The target was a topoisomerase from Eubacteriales.

Target sequence: MPTKRSGPLVGKCPKCGNNIVLKKSFYGCSNYPECTFTLAEHFRKKKLTKTNVKELLEGKETLVKGIKTKDTQLIHATMIGLQHCKI

Starting nanobody, numbered sequentially: EVQLVESGGGLVQPGRSLTLSCAASGFTSDYPFAGWYRQAPGKQRELVAAIMGDDIHYADSVKGRFTISRDNAKNSIYLQMNSLRPEDTALYYCARQYWEDVIQKMVWGQGTQVTVSS

This is the structural model for those sequences.
Amino acid sequence: MPTKRSGPLVGKCPKCGNNIVLKKSFYGCSNYPECTFTLAEHFRKKKLTKTNVKELLEGKETLVKGIKTKDTQLIHATMIGLQHCKI
Amino acid sequence: EVQLVESGGGLVQPGRSLTLSCAASGFTSDYPFAGWYRQAPGKQRELVAAIMGDDIHYADSVKGRFTISRDNAKNSIYLQMNSLRPEDTALYYCARQYWEDVIQKMVWGQGTQVTVSS
Repeated sequence: MPTKRSGPLVGKCPKCGNNIVLKKSFYGCSNYPECTFTLAEHFRKKKLTKTNVKELLEGKETLVKGIKTKDTQLIHATMIGLQHCKI
Repeated sequence: EVQLVESGGGLVQPGRSLTLSCAASGFTSDYPFAGWYRQAPGKQRELVAAIMGDDIHYADSVKGRFTISRDNAKNSIYLQMNSLRPEDTALYYCARQYWEDVIQKMVWGQGTQVTVSS
């Protein structure tokens, strides 16, 4: 039986309710392989905070500040749950 | 967009080997998950082998006989199937995740048939 401990706990998986943990370079469900839910660690090259990830997992709006574009402008983005993010 | 192209299926005798390949084409990003699934007639699709990050998993029925691997330079994953048995007969599917921003998407191939019979 594979161990489910991996990295710090961040929140609950919206697909299966088990814990989401930070793996080496992404957030994944601790119920792997039965659940393959993941989230990227970065949005537009900005690393998501633990609070950002927790809010996304709860289906809440989260604010990501300091996003750089190809033109080096800093912009804010609001992410809404697991839907595509707006800028 | 990402497309998966599977190959390597066929008809073989019990005890023989096959190598399945799954090549991705189109734009690709980091991918957290890739796996092989199979579905026999009248049965539900089941996971055969998977890679998530550095964590490889095999179904109990194939442990020791099948090996999943990947070649990042060729943007491909493989399934080496040894000591094939009639019960391994199925349509085999490749699946991979990629992220659109932070949201994961799953992409599936169309499947490649493996038939093991005398």

All structures and binding effects were computed rather than measured.

When the binder was changed from I to Q at position 56, H to S at position 57 and W to M at position 99, predicted binding was far poorer. Binder W99 had touched target F26, T38, L39 and A40 and hydrogen-bonded to T38. Binder H57 had rested on target Y32 and P33, while I56 only grazed the former. No reliable pose emerged, and the loss could not be assigned to one change.

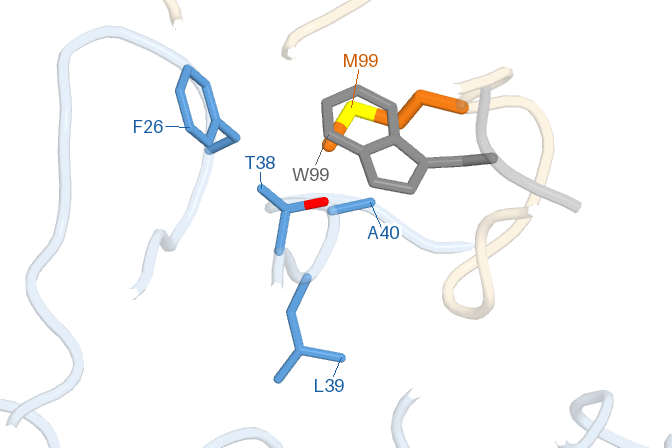
W to M at position 99 beside target F26, T38, L39 and A40, with the old side chain gray, the new one orange and the target residues blue. Throughout, dashed lines are the polar contacts of just the one model drawn; the text goes by what most predictions agree on, which may be fewer bonds.

Next, Q to L at position 97 in CDR3 was examined, and it diminished modelled binding. Leucine touched target T36 but could not replace glutamine's hydrogen bonds to T38 and the T36 backbone. The backbone bond between binder V102 and target A40 also disappeared, and these losses together apparently outweighed contacts gained elsewhere.

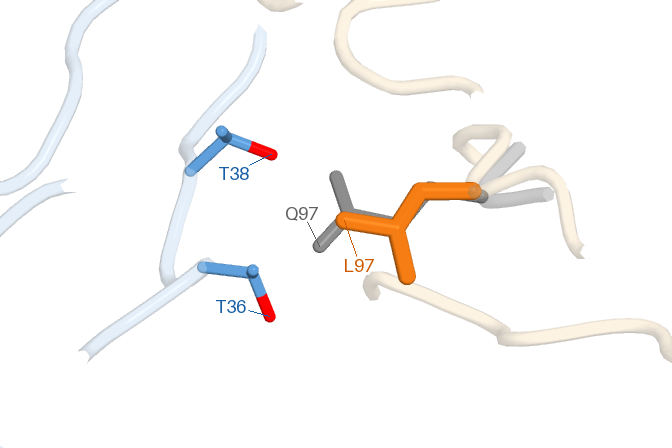
Q to L at position 97, with target T36 and T38.

The candidate combining F to E at position 33, M to L at position 52 and Q to T at position 97 was classified as neutral for predicted affinity. Binder E33 kept contact with target Y32 and hydrogen-bonded to it, while binder L52 traded target T36 and T38 for K23. Binder T97 made no lasting contact, but Q104 bonded to the target T36 backbone, possibly compensating. The starting sequence remained the working design.

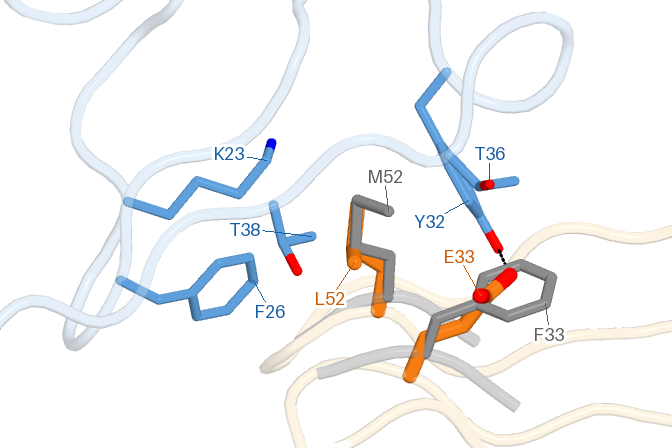
M to L at position 52 and F to E at position 33, with target K23, F26 and Y32.

With D to E at position 101 in place, the binder roughly matched the working design in predicted binding, and the change was not kept. The longer acid still touched target F43 but lost the salt bridge to R44, suggesting that this charge pair contributed little.

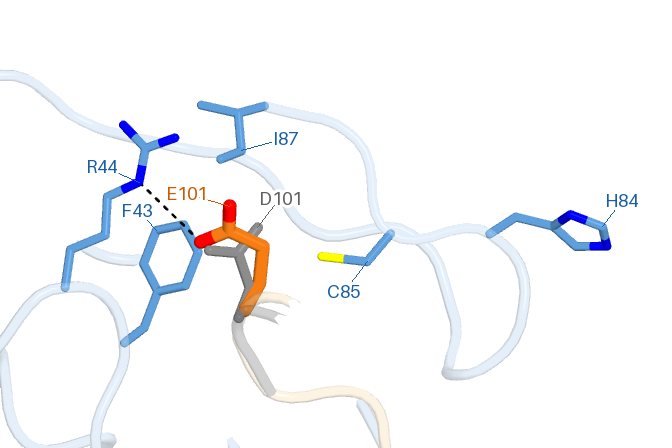
D to E at position 101, with target F43 and R44.

Changing F to L at position 33, W to Y at position 99 and I to V at position 103 gave a binder expected to be far looser than the working design. All three side chains shrank, at sites that had touched target Y32, F26 and L82, respectively, among others. The complex could not be modelled reliably, leaving the cause unresolved.

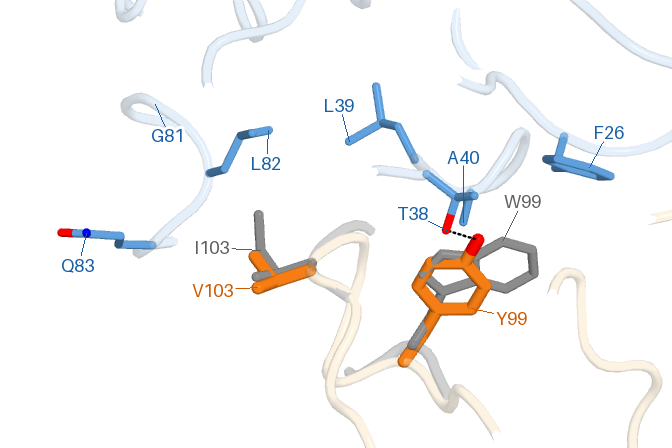
W to Y at position 99 and I to V at position 103, with target F26, T38, L82 and Q83.

The verdict on I to F at position 103 was improved predicted binding, and this candidate became the working design. Isoleucine had lain against target L82 and Q83, whereas phenylalanine reached F37, L39, L56 and A77. The larger CDR3 side chain probably filled this hydrophobic patch better. The gain came despite loss of the salt bridge from binder D101 to target R44.

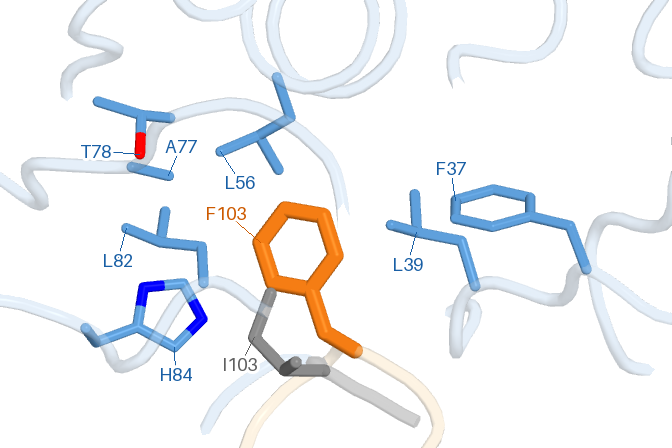
I to F at position 103, with target F37, L39, L56 and A77.

When F to V at position 33 was introduced in CDR1, computed binding was poorer. Phenylalanine had spanned target Y32 and T36, but the short, branched valine reached only T36. Losing contact with the tyrosine ring was the likely cost.

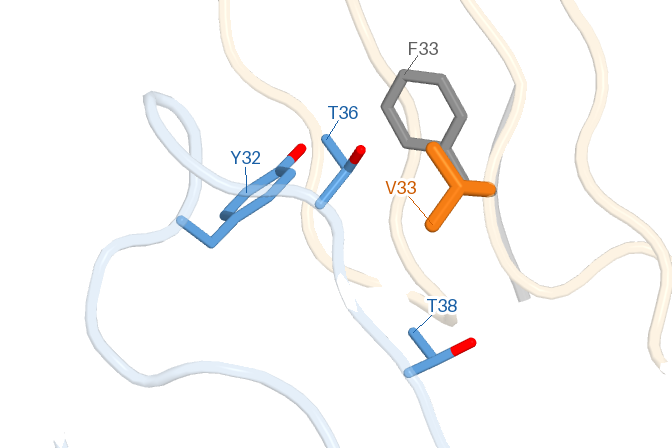
F to V at position 33, with target Y32, T36 and T38.

F to L at position 33 was then examined, and it also diminished predicted binding. Leucine likewise held target T36 but missed Y32, and binder A50 no longer nestled against that tyrosine. Hydrophobicity alone therefore seemed insufficient when the side chain did not engage target Y32.

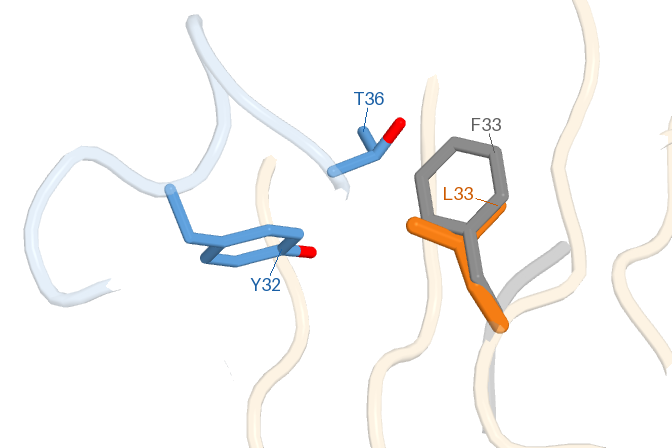
F to L at position 33, with target Y32 and T36.

Q to P at position 104 was classified as affinity-enhancing in the predictions and entered the working design. Glutamine had touched target T38, and proline covered both F37 and T38. Binder Q97 also settled against target T38, and binder D101 against target C85. Proline's ring restricts the backbone and may have held CDR3 in a shape suited to this target loop.

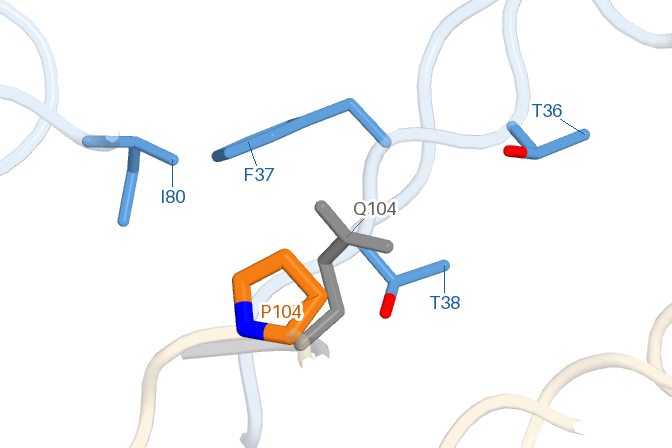
Q to P at position 104, with target T36, F37 and T38.

With P to I at position 32, W to I at position 99 and F to G at position 103, the binder was predicted to fall far short of the working design. No dependable pose was found. Binder P32 had contacted target F26 and T38, and both aromatic rings had touched target L39. Removing so much nonpolar surface plausibly hurt, although the individual effects were not separated.

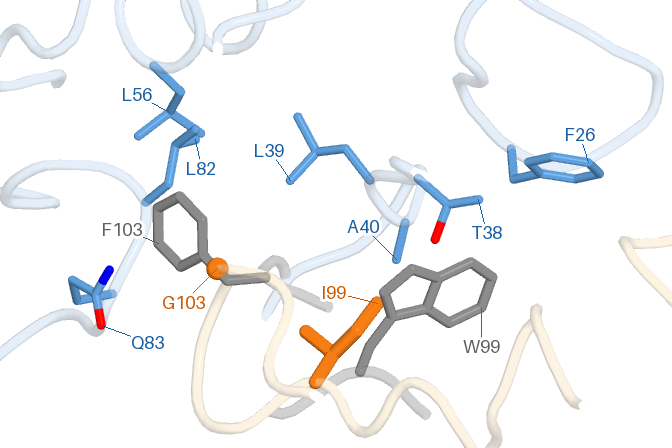
F to G at position 103 and W to I at position 99, with target F26, L39 and L56.

Changing W to Y at position 99, D to F at position 101 and V to F at position 102 gave much looser expected binding. Binder Y99 kept the hydrogen bond to target T38 but lost F26. Both new phenylalanines made broad contacts, including target M79 and L82, yet binder F103 lost target L39 and L56, and binder P104 lost target T38. The added bulk may have displaced well-seated neighbours.

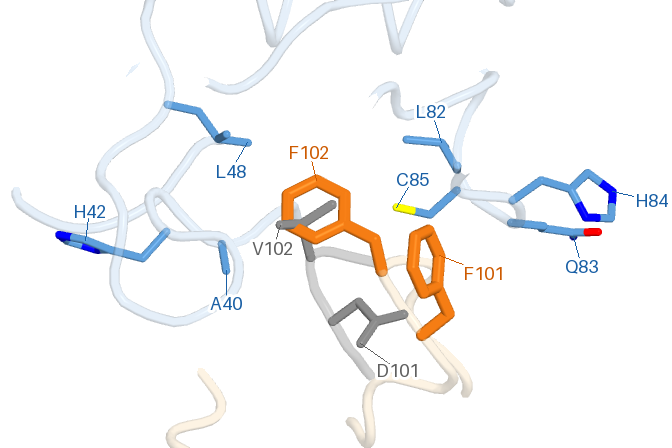
V to F at position 102 and D to F at position 101, with target A40, L48, L82 and C85.

The verdict on G to D at position 53 in CDR2 was essentially unchanged predicted binding. Glycine had only brushed target F26, whereas aspartate lay against K24 and F26. Losses elsewhere, including the backbone hydrogen bond from binder A50 to target Y32, may have offset this. The working design kept glycine.

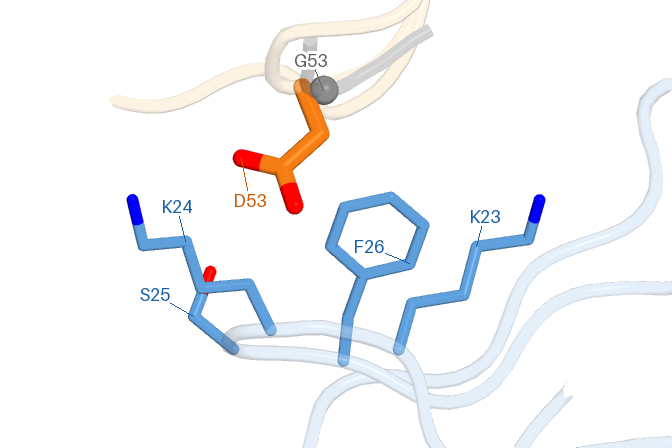
G to D at position 53, with target K24 and F26.

When F to S at position 103 was made, modelled binding was poorer. Serine hydrogen-bonded to the backbone of target L82 but gave up the ring's contacts with L39, L56, A77 and I80. A small polar group appeared to be a poor substitute at this hydrophobic patch.

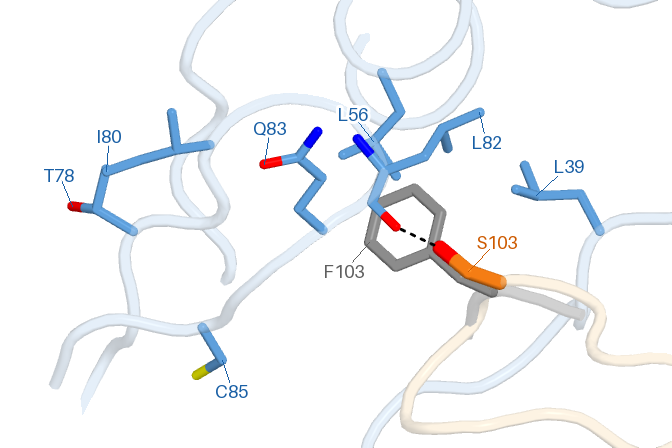
F to S at position 103, with target L39, L56, I80 and L82.

Next, W to E at position 99 was examined, and it sharply diminished predicted binding, leaving no trustworthy pose. Tryptophan had offered a broad ring to target F26, T38, L39 and A40, along with a hydrogen bond to T38. Glutamate is charged and has neither the ring nor its hydrogen-bond donor, so this single change pointed to binder W99 as an anchor.

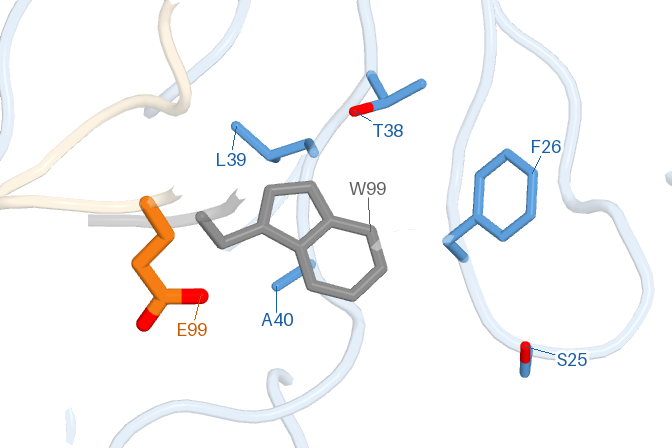
W to E at position 99, overlaid on the working design's pose, with target F26, T38, L39 and A40.

The candidate with G to I at position 53, H to T at position 57 and E to S at position 100 was classified as neutral for computed affinity and was not kept. Binder I53 leaned on target F26, while binder T57 retained target P33 but lost Y32. Binder position 100 made no stable contact before or after. The added packing may have balanced the loss of backbone hydrogen bonds from binder A50 and D55 to target Y32.

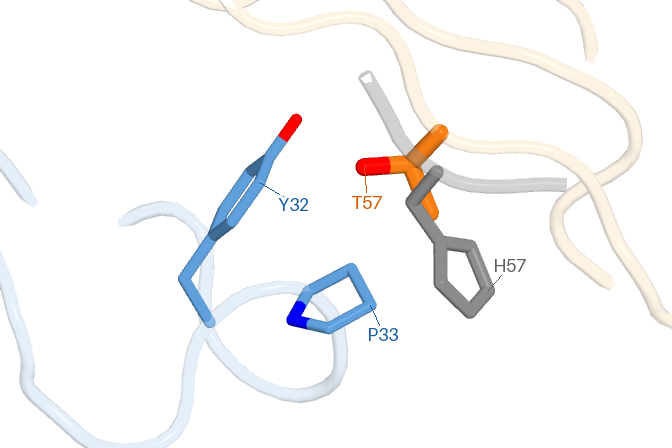
H to T at position 57, with target Y32 and P33.

With P to L at position 104 in place, the binder greatly underperformed the working design in predicted binding. Proline had sat against target F37 and T38, but the leucine candidate could not be placed reliably. Because leucine is also nonpolar, proline's compact shape or rigidity seemed to matter more than its hydrophobicity.

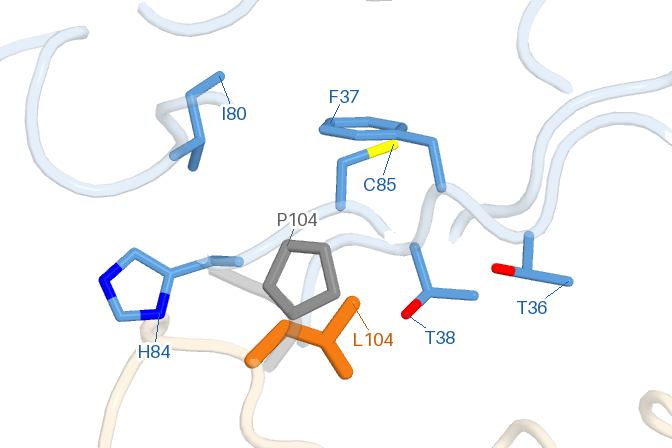
P to L at position 104, with target T36, F37 and T38.

Changing P to M at position 104 gave a binder expected to be far looser than the working design. The flexible methionine only skimmed target T36 and T38. Binder Q97 lost its packing against target T38 and binder F103 lost target L56, suggesting a disturbance that spread along CDR3.

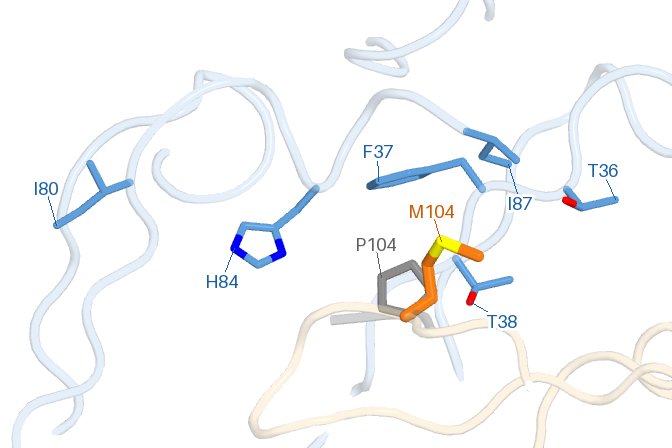
P to M at position 104, with target T36, F37 and T38.

The verdict on F to Y at position 33, A to S at position 34 and D to G at position 101 was improved predicted binding, and all three were kept. Binder Y33 preserved the contacts with target Y32 and T36, and binder position 34 still had no stable target contact. Binder G101 gave up aspartate's packing against target F43 and C85, only grazing A40 and F43. These contacts did not explain the gain, and no single change could be credited.

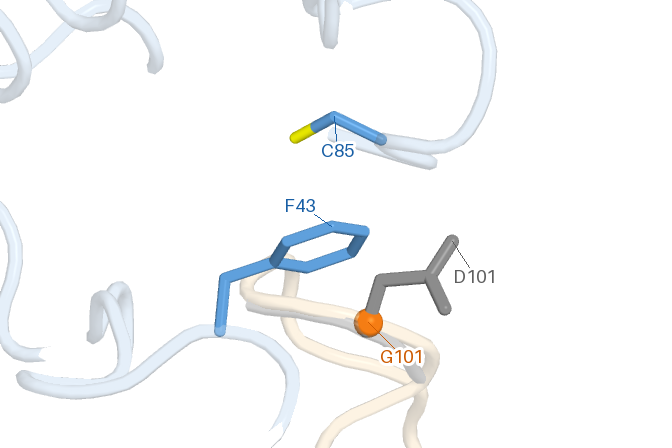
D to G at position 101, with target F43 and C85.

This candidate was the best overall. It differed from the start by carrying Y33, S34, G101, F103 and P104, and it was predicted to bind far better, with a confidently modelled interface.

Final sequence: EVQLVESGGGLVQPGRSLTLSCAASGFTSDYPYSGWYRQAPGKQRELVAAIMGDDIHYADSVKGRFTISRDNAKNSIYLQMNSLRPEDTALYYCARQYWEGVFPKMVWGQGTQVTVSS

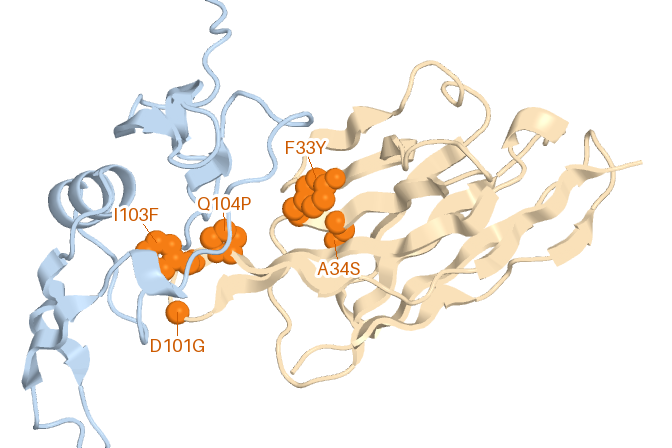
The final complex, with the target pale blue, the binder pale orange and the side chains that differ from the start shown as orange spheres.

Overall, the predictions favored a binder whose CDR3 followed the target loop from T36 to A40. They preferred tryptophan at binder position 99, covering target F26 and hydrogen-bonding to T38, a large hydrophobic ring at binder position 103 against target L39 and L56, and proline at binder position 104 against target F37 and T38. Binder Q97 supplied hydrogen bonds to this loop, and the compact V102 paired its backbone with target A40. Alongside, binder A50, M52, D55 and H57 surrounded target Y32, and binder position 33 fared best with a side chain that reached this tyrosine, such as phenylalanine or tyrosine.

The predictions disfavored valine or leucine at binder position 33, leucine at 97, serine at 103, and leucine or methionine at 104. Every candidate that replaced binder W99 fared far worse, although only glutamate was tested alone. A salt bridge to target R44 appeared dispensable, and extra contacts from bulky residues at binder positions 101 and 102 did not rescue a candidate whose central CDR3 contacts had been disturbed.